# Nanobody recognition of an Aquitalea SmpA/OmlA domain protein

The site posed a problem of mixed chemistry. On this lipoprotein SmpA/OmlA domain-containing protein from Aquitalea, tyrosines and aliphatic side chains lay among aspartates and arginines, across several strands and their adjoining loops. A binder had to cover the nonpolar surface while leaving polar groups with either water or a partner. Nothing was tested at the bench: all structures and effects on binding were computed predictions.

Target sequence: MKILLPALAGLLLSSLLQADPLPFEQFMHLHRDMSASELQQIAGKPDYVRKDPSGNGDTELYWLGDIDLPYTTVITLHQGQISQIQRSKRL

Starting nanobody: QVQLVESGGGLVQPGGSLRLSCAASRSRRVPLLMGWYRQAPGKERESVASHIVLSPPEYADSVKGRFTISRDNAKNTVYLQMNSLKPEDTAVYYCTTYDPKRDTISWGQGTQVTVSS

Predicted structure:
Amino acid sequence: MKILLPALAGLLLSSLLQADPLPFEQFMHLHRDMSASELQQIAGKPDYVRKDPSGNGDTELYWLGDIDLPYTTVITLHQGQISQIQRSKRL
Amino acid sequence: QVQLVESGGGLVQPGGSLRLSCAASRSRRVPLLMGWYRQAPGKERESVASHIVLSPPEYADSVKGRFTISRDNAKNTVYLQMNSLKPEDTAVYYCTTYDPKRDTISWGQGTQVTVSS
């Protein structure tokens, strides 16, 4: 009756960790001009990636909030580096 | 699953205004996108306005300058202010949300807007 299948235990754990909103401890390390690879090491996989929404080569990465941590974070990359950081509650 | 409840539709004369509302409930996650679609009789459903969280709104060309989408975060509600209404705007208007984790779109039941003299 548990959700634990032996063959899936490792995959399930990895998926649960990637599903969480971006915690404040990880968020507070982000800054402008940080590289995309450093961002990925700190923040992991975003929930959604929006490529080139304004036609200037930028990429927007989204970490959505949830009921337990209701903060959404959007990181804009310009030429492979963080150019803008937005975080807001319940958006 | 998120539940969407639309309101604010009705009958209005050309040049008039209406404000549609859509309340989203029972979501564990902030929706990435909330938006409005419409379907006129005999036509395919079309996008009217959409809002991706923390991004500027986007509009169909046919409604730019006349319609405004907005959110009230405290009420978890999205609005569509429709001004300078034309008979061509007559349709059932649907509220939508997109959940990227499940790759699913949720729809409300729709609200009728009729613009007629």

Residues are numbered sequentially along each chain, without an antibody numbering scheme. Initially, the binder's CDR1 loop formed backbone hydrogen bonds with target Gly65 and Ile67, CDR2 lay across the strands around target Tyr62, and CDR3 reached target Asp47, Tyr48 and Leu64. Each design made one change to the running best and was compared with it.

## CDR2 and CDR3

The first design put phenylalanine in place of Val53, a CDR2 residue that rested against target Tyr62, Thr72 and Leu91. Predicted binding was weaker, and valine stayed. The variant could not be placed reliably on the target; possibly the ring needed more room than the site offered.

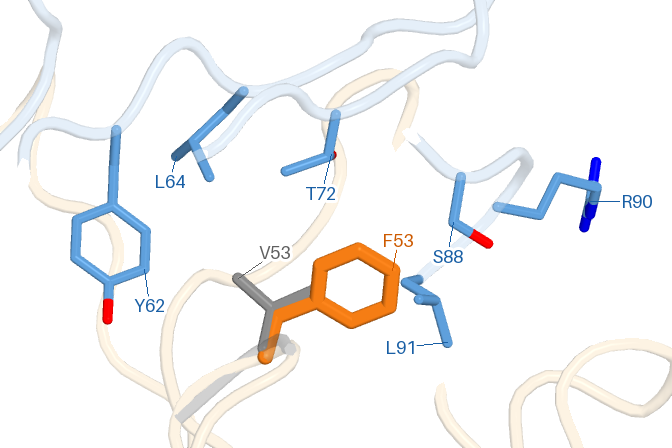
Phenylalanine (orange) in place of Val53 (gray), overlaid on the earlier pose, with target residues including Tyr62, Thr72 and Leu91 in blue. Dashes in these pictures mark polar contacts in a single prediction; the discussion ignores those that don't recur across predictions.

Next came tyrosine in place of Ile105, which sat in CDR3 without a lasting target contact. The predicted effect was positive, and this design became the running best. Tyr105 made no persistent contact either, but binder Val53 now met target Arg90, and binder Lys101 formed a salt bridge with target Asp20. The benefit may have been indirect, through the conformation of the loop.

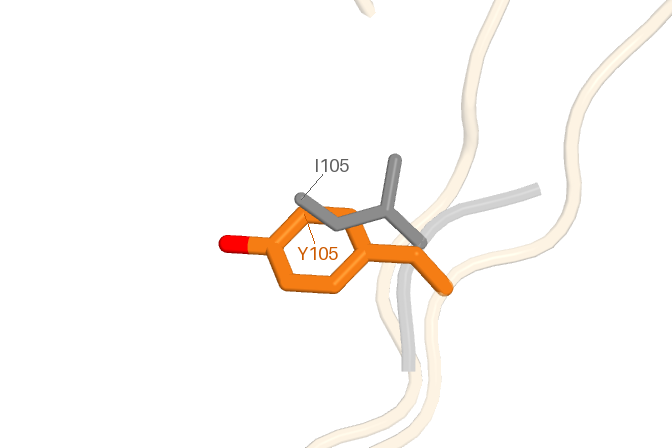
Tyrosine in place of Ile105, with no target residue near enough to draw.

## CDR1 and the target's loops

Isoleucine was tried in place of Val30, which hydrogen-bonded backbone to backbone with target Gly65 and touched Gly65, Arg90 and Leu91. This was a poorer predicted binder and was dropped. Ile30 kept the same contacts, while binder Val53 lost target Arg90 and, along with binder Leu54, gained target Leu91. These small rearrangements did not clearly explain the loss.

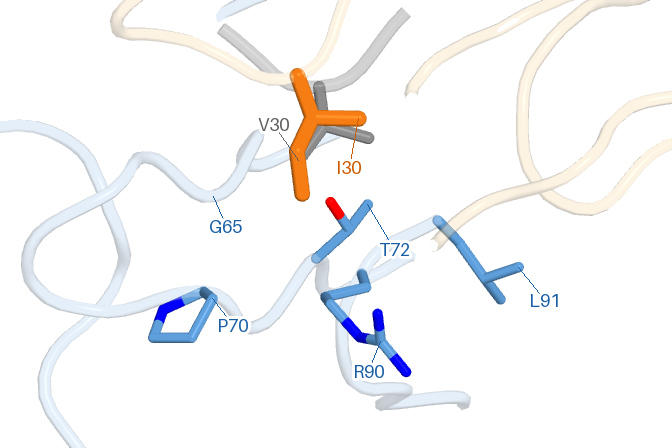
Isoleucine in place of Val30, beside target Gly65, Arg90 and Leu91.

Phenylalanine in place of Val30 started from the same contacts with target Gly65, Arg90 and Leu91. Predicted affinity was essentially unchanged, so valine remained. The ring reached target Asp66, Ile67 and Pro70 but left Leu91, and binder Val53 lost target Arg90. Covering more of the loop apparently brought no net benefit.

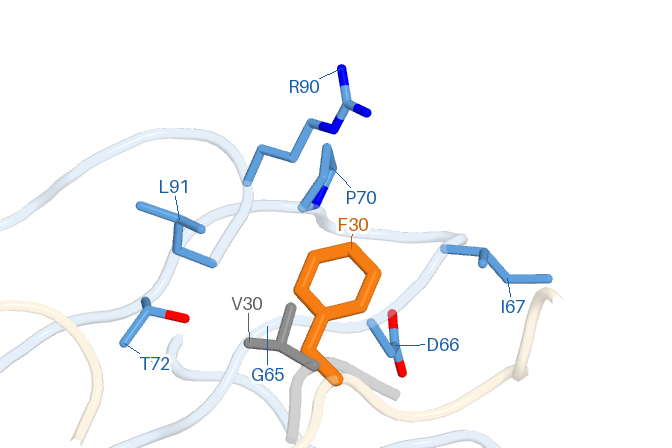
Phenylalanine in place of Val30, with target Gly65, Asp66, Ile67, Pro70 and Arg90.

## CDR2 over the strands

Another design had methionine in place of Val53, which by then contacted target Tyr62, Thr72 and Arg90. The modelled interaction got much weaker, and the change was discarded. No dependable binding geometry emerged. Methionine is nonpolar and flexible, so the result suggested that valine's short, branched shape mattered beyond its hydrophobicity.

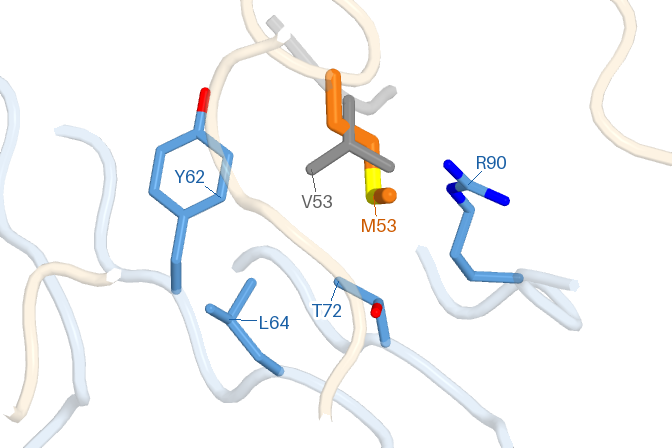
Methionine in place of Val53, among target Tyr62, Leu64, Thr72 and Arg90.

One position earlier, tryptophan went in place of Ile52, which lay against target Arg50 and Tyr62. Predicted affinity was higher, and Trp52 joined Tyr105 in the running best. The indole contacted target Tyr48 and Arg50, plausibly a good match because a broad aromatic face suits both another ring and a guanidinium group. Binder Leu54 also gained contact and a backbone hydrogen bond with target Gln86, and binder Arg29 paired with target Asp47.

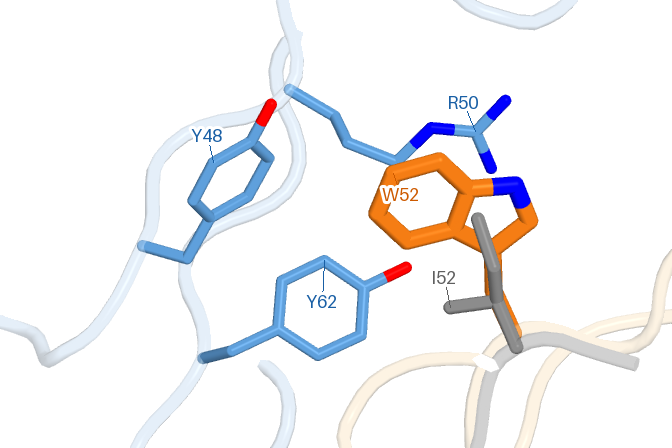
Tryptophan in place of Ile52, with target Tyr48, Arg50 and Tyr62.

## Around target Asp20 and Asp47

In CDR3, arginine was put in place of Lys101, which touched target Gln18 and formed a salt bridge with Asp20. The predicted effect was neutral, and lysine was retained. Arg101 only grazed target Ala19 and Asp20, hinting that the original salt bridge had contributed little.

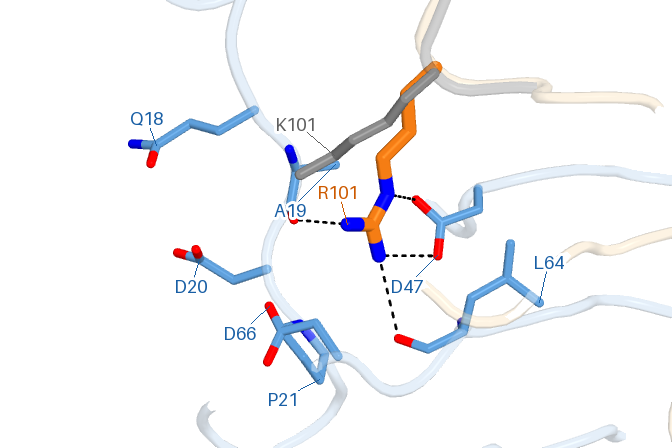
Arginine in place of Lys101, near target Gln18, Ala19, Asp20 and Asp47.

Tyrosine in place of Arg29 altered the CDR1 residue that was salt-bridged to target Asp47. Predicted binding was weaker, so arginine stayed. The tyrosine leaned on target Asp66 instead, and a neutral ring was probably a poor exchange for a positive charge in this acidic neighborhood.

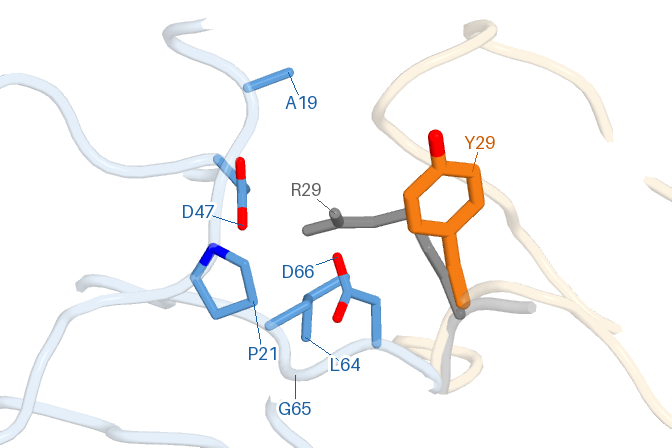
Tyrosine in place of Arg29, near target Asp47, Gly65 and Asp66.

## Around target Thr72, Arg50 and Arg90

Isoleucine in place of Val30 was then tried with Trp52 present; here valine touched target Arg90 and held its backbone bond to Gly65. The predicted effect was again negative, and the running best stood. Ile30 contacted target Gly65, Arg90 and Leu91 but lacked the backbone bond. That was at most a partial explanation, since the earlier isoleucine design had kept it.

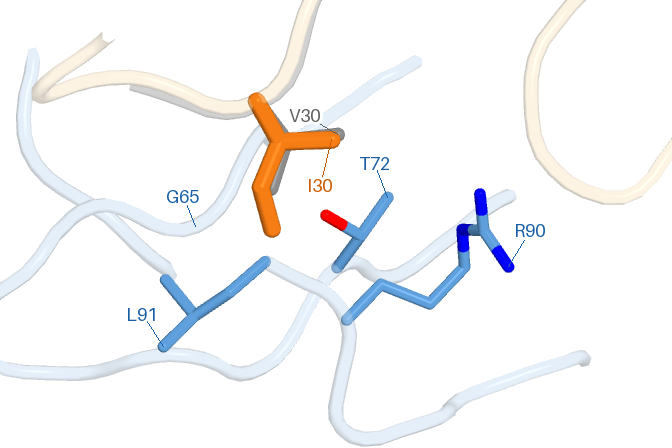
Isoleucine in place of Val30, with target Gly65, Thr72, Arg90 and Leu91.

The next design carried tyrosine in place of Val53, then in contact with target Tyr62 and Thr72. It was a far poorer predicted binder and was set aside. Its placement was too uncertain to assign contacts, although crowding by the larger side chain was a reasonable inference.

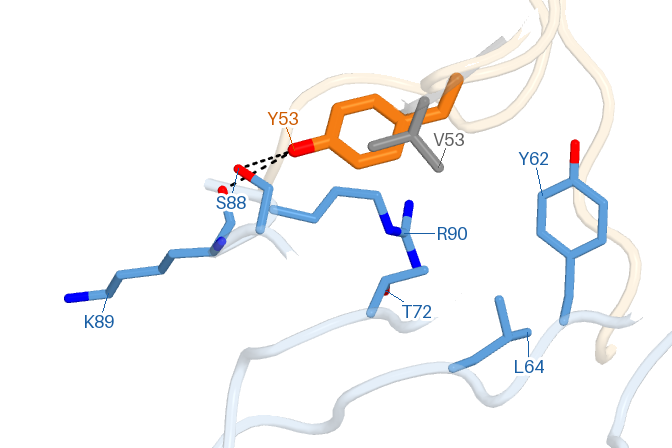
Tyrosine in place of Val53, among target Tyr62, Leu64, Thr72 and Arg90.

Aspartate in place of Glu58 shortened the CDR2 side chain that formed a salt bridge with target Arg50. Predicted affinity was lower, and glutamate was kept. The bridge survived, and binder Lys101 picked up target Ala19, so the contacts gave no clear cause. The shorter reach may have made the charge pairing less favorable.

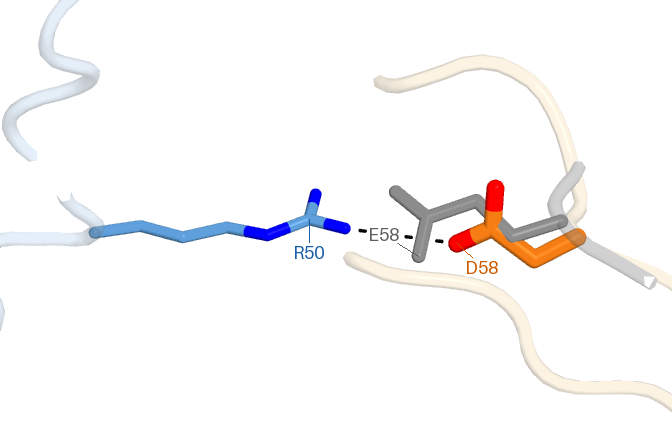
Aspartate in place of Glu58, opposite target Arg50.

Glutamate then went in place of Val30, still beside target Arg90 and backbone-bonded to Gly65. The modelled interaction got stronger, making this the running best. Glu30 preserved the backbone bond, hydrogen-bonded to target Thr72, formed a salt bridge with Arg90 and lay against Arg90 and Leu91. These polar partnerships presumably outweighed any repulsion from binder framework residue Arg71, now close to target Arg90.

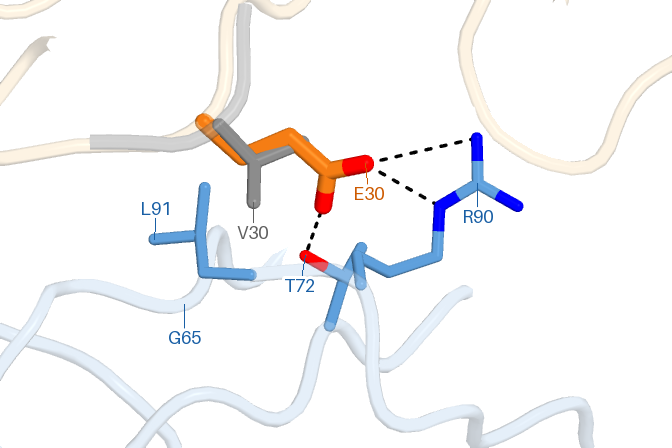
Glutamate in place of Val30, with target Gly65, Thr72, Arg90 and Leu91.

## Around target Asp47, Tyr48 and Leu64

With Glu30 present, arginine was introduced in place of Lys101, which now only skimmed target Asp20 and Asp47. Predicted binding stayed about level, and the change was not adopted. Arg101 hydrogen-bonded to the backbone of target Ala19 and Leu64 and formed a salt bridge with Asp47. The cost of ordering and desolvating a flexible side chain may have offset these gains.

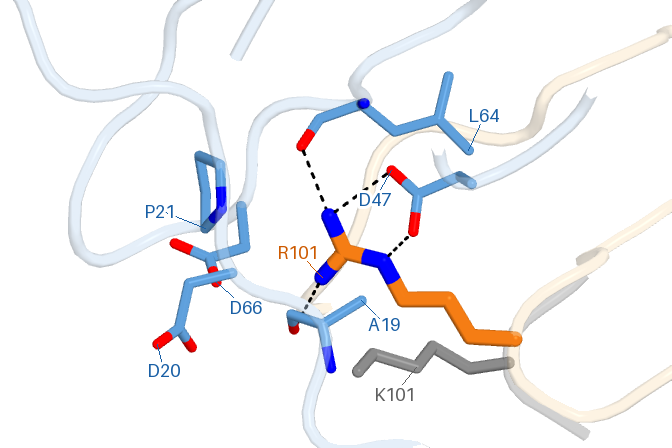
Arginine in place of Lys101, with the old binder overlaid on the new pose, near target Ala19, Asp47 and Leu64.

Methionine in place of Leu32 changed the CDR1 residue nestled against target Tyr48, Tyr62 and Leu64. The predicted effect was negative, so leucine remained. Met32 touched the same residues. Elsewhere, binder Glu30 traded target Leu91 for Leu64, binder Trp52 gained target Tyr62, and binder Leu54 lost target Ser88. Branched leucine perhaps fitted the patch more snugly.

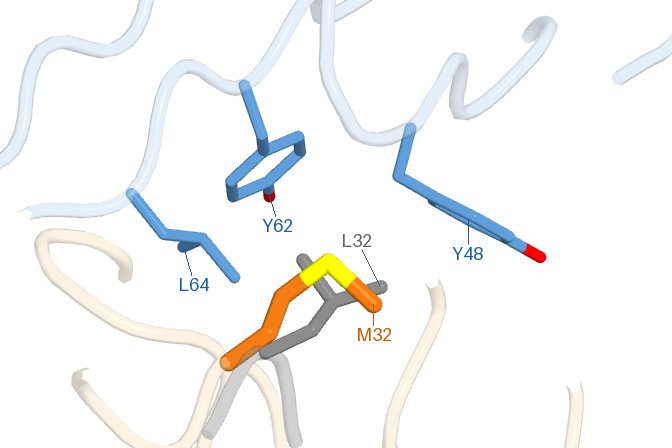
Methionine in place of Leu32, against target Tyr48, Tyr62 and Leu64.

## Where CDR1 and CDR2 meet

Glycine in place of Val53 removed the side chain that met target Tyr62, Thr72 and Arg90. Predicted affinity was far lower, and valine was retained. The binder shifted, with Gly53 just brushing target Arg90 and binder Glu30 losing its hydrogen bond to Thr72. New contacts to target Leu64, Arg87 and Glu60 did not compensate. Valine likely both filled a space and steadied the loop.

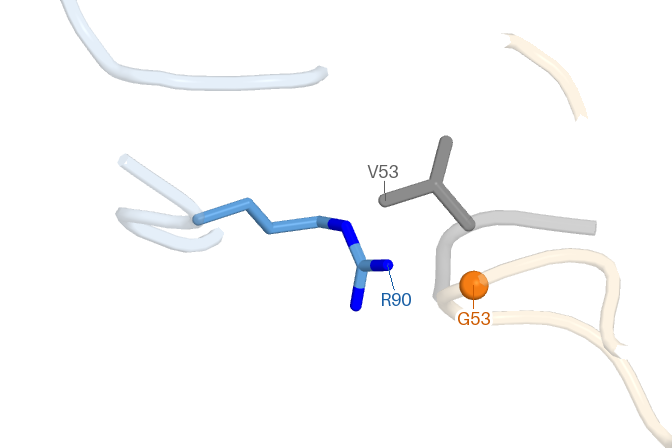
Glycine in place of Val53, with the old binder overlaid on the new pose, beside target Arg90.

Leucine was put in place of Glu30, which engaged target Gly65, Thr72, Arg90 and Leu91. Predicted binding was much weaker, and glutamate stayed. In a shifted pose, leucine kept the backbone bond and reached target Pro70 but could supply neither the Thr72 hydrogen bond nor the Arg90 salt bridge. Target Arg90 parted from binder Val53, Leu54 and Arg71 and met binder Asn73. The carboxylate had probably helped organize this corner.

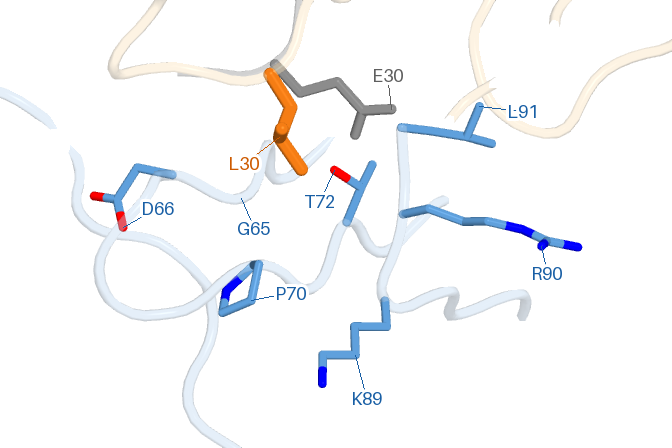
Leucine in place of Glu30, with target Gly65, Pro70, Thr72 and Arg90.

Tyrosine in place of Val53 was also tried alongside Glu30, where valine touched target Tyr62, Thr72 and Arg90. The modelled interaction got far weaker, leaving the running best unchanged. Again the complex could not be modelled with confidence, consistent with too little room for a ring.

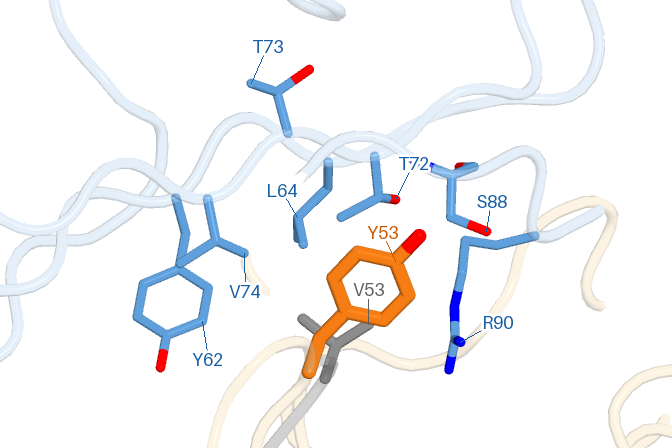
Tyrosine in place of Val53, overlaid on the earlier pose, among target Tyr62, Thr72, Val74 and Arg90.

## The whole interface

The best design overall combined glutamate in place of Val30, tryptophan in place of Ile52 and tyrosine in place of Ile105. It was a far better predicted binder than the start, with a confidently modelled interface.

Final sequence: QVQLVESGGGLVQPGGSLRLSCAASRSRREPLLMGWYRQAPGKERESVASHWVLSPPEYADSVKGRFTISRDNAKNTVYLQMNSLKPEDTAVYYCTTYDPKRDTYSWGQGTQVTVSS

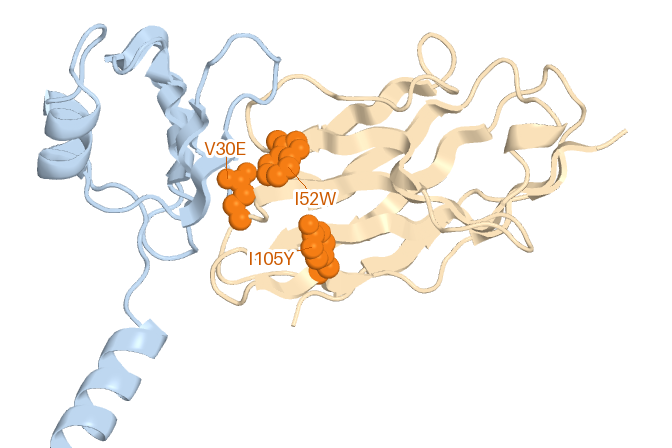
The final complex, with the target pale blue, the binder pale orange and the changed side chains as orange spheres.

The predictions favored a compact nonpolar center with specific partners around it. Binder position 53 preferred valine against target Tyr62 and Thr72, and position 32 preferred leucine against target Tyr48, Tyr62 and Leu64. Position 52 suited a broad aromatic ring beside target Tyr48 and Arg50. Glutamates at binder positions 30 and 58 matched target Arg90 and Arg50 respectively, with Glu30 also reaching Thr72. Binder Tyr105 appeared to help indirectly, while lysine and arginine served about equally at 101. Binder Arg28, Leu54, Ser55, Tyr98 and Pro100 also formed part of the interface but were never varied.

The predictions argued against larger side chains or glycine at binder position 53, isoleucine or leucine at 30, methionine at 32, aspartate at 58 and tyrosine at 29. They favored a close fit and well-placed charges over simply touching more of the target.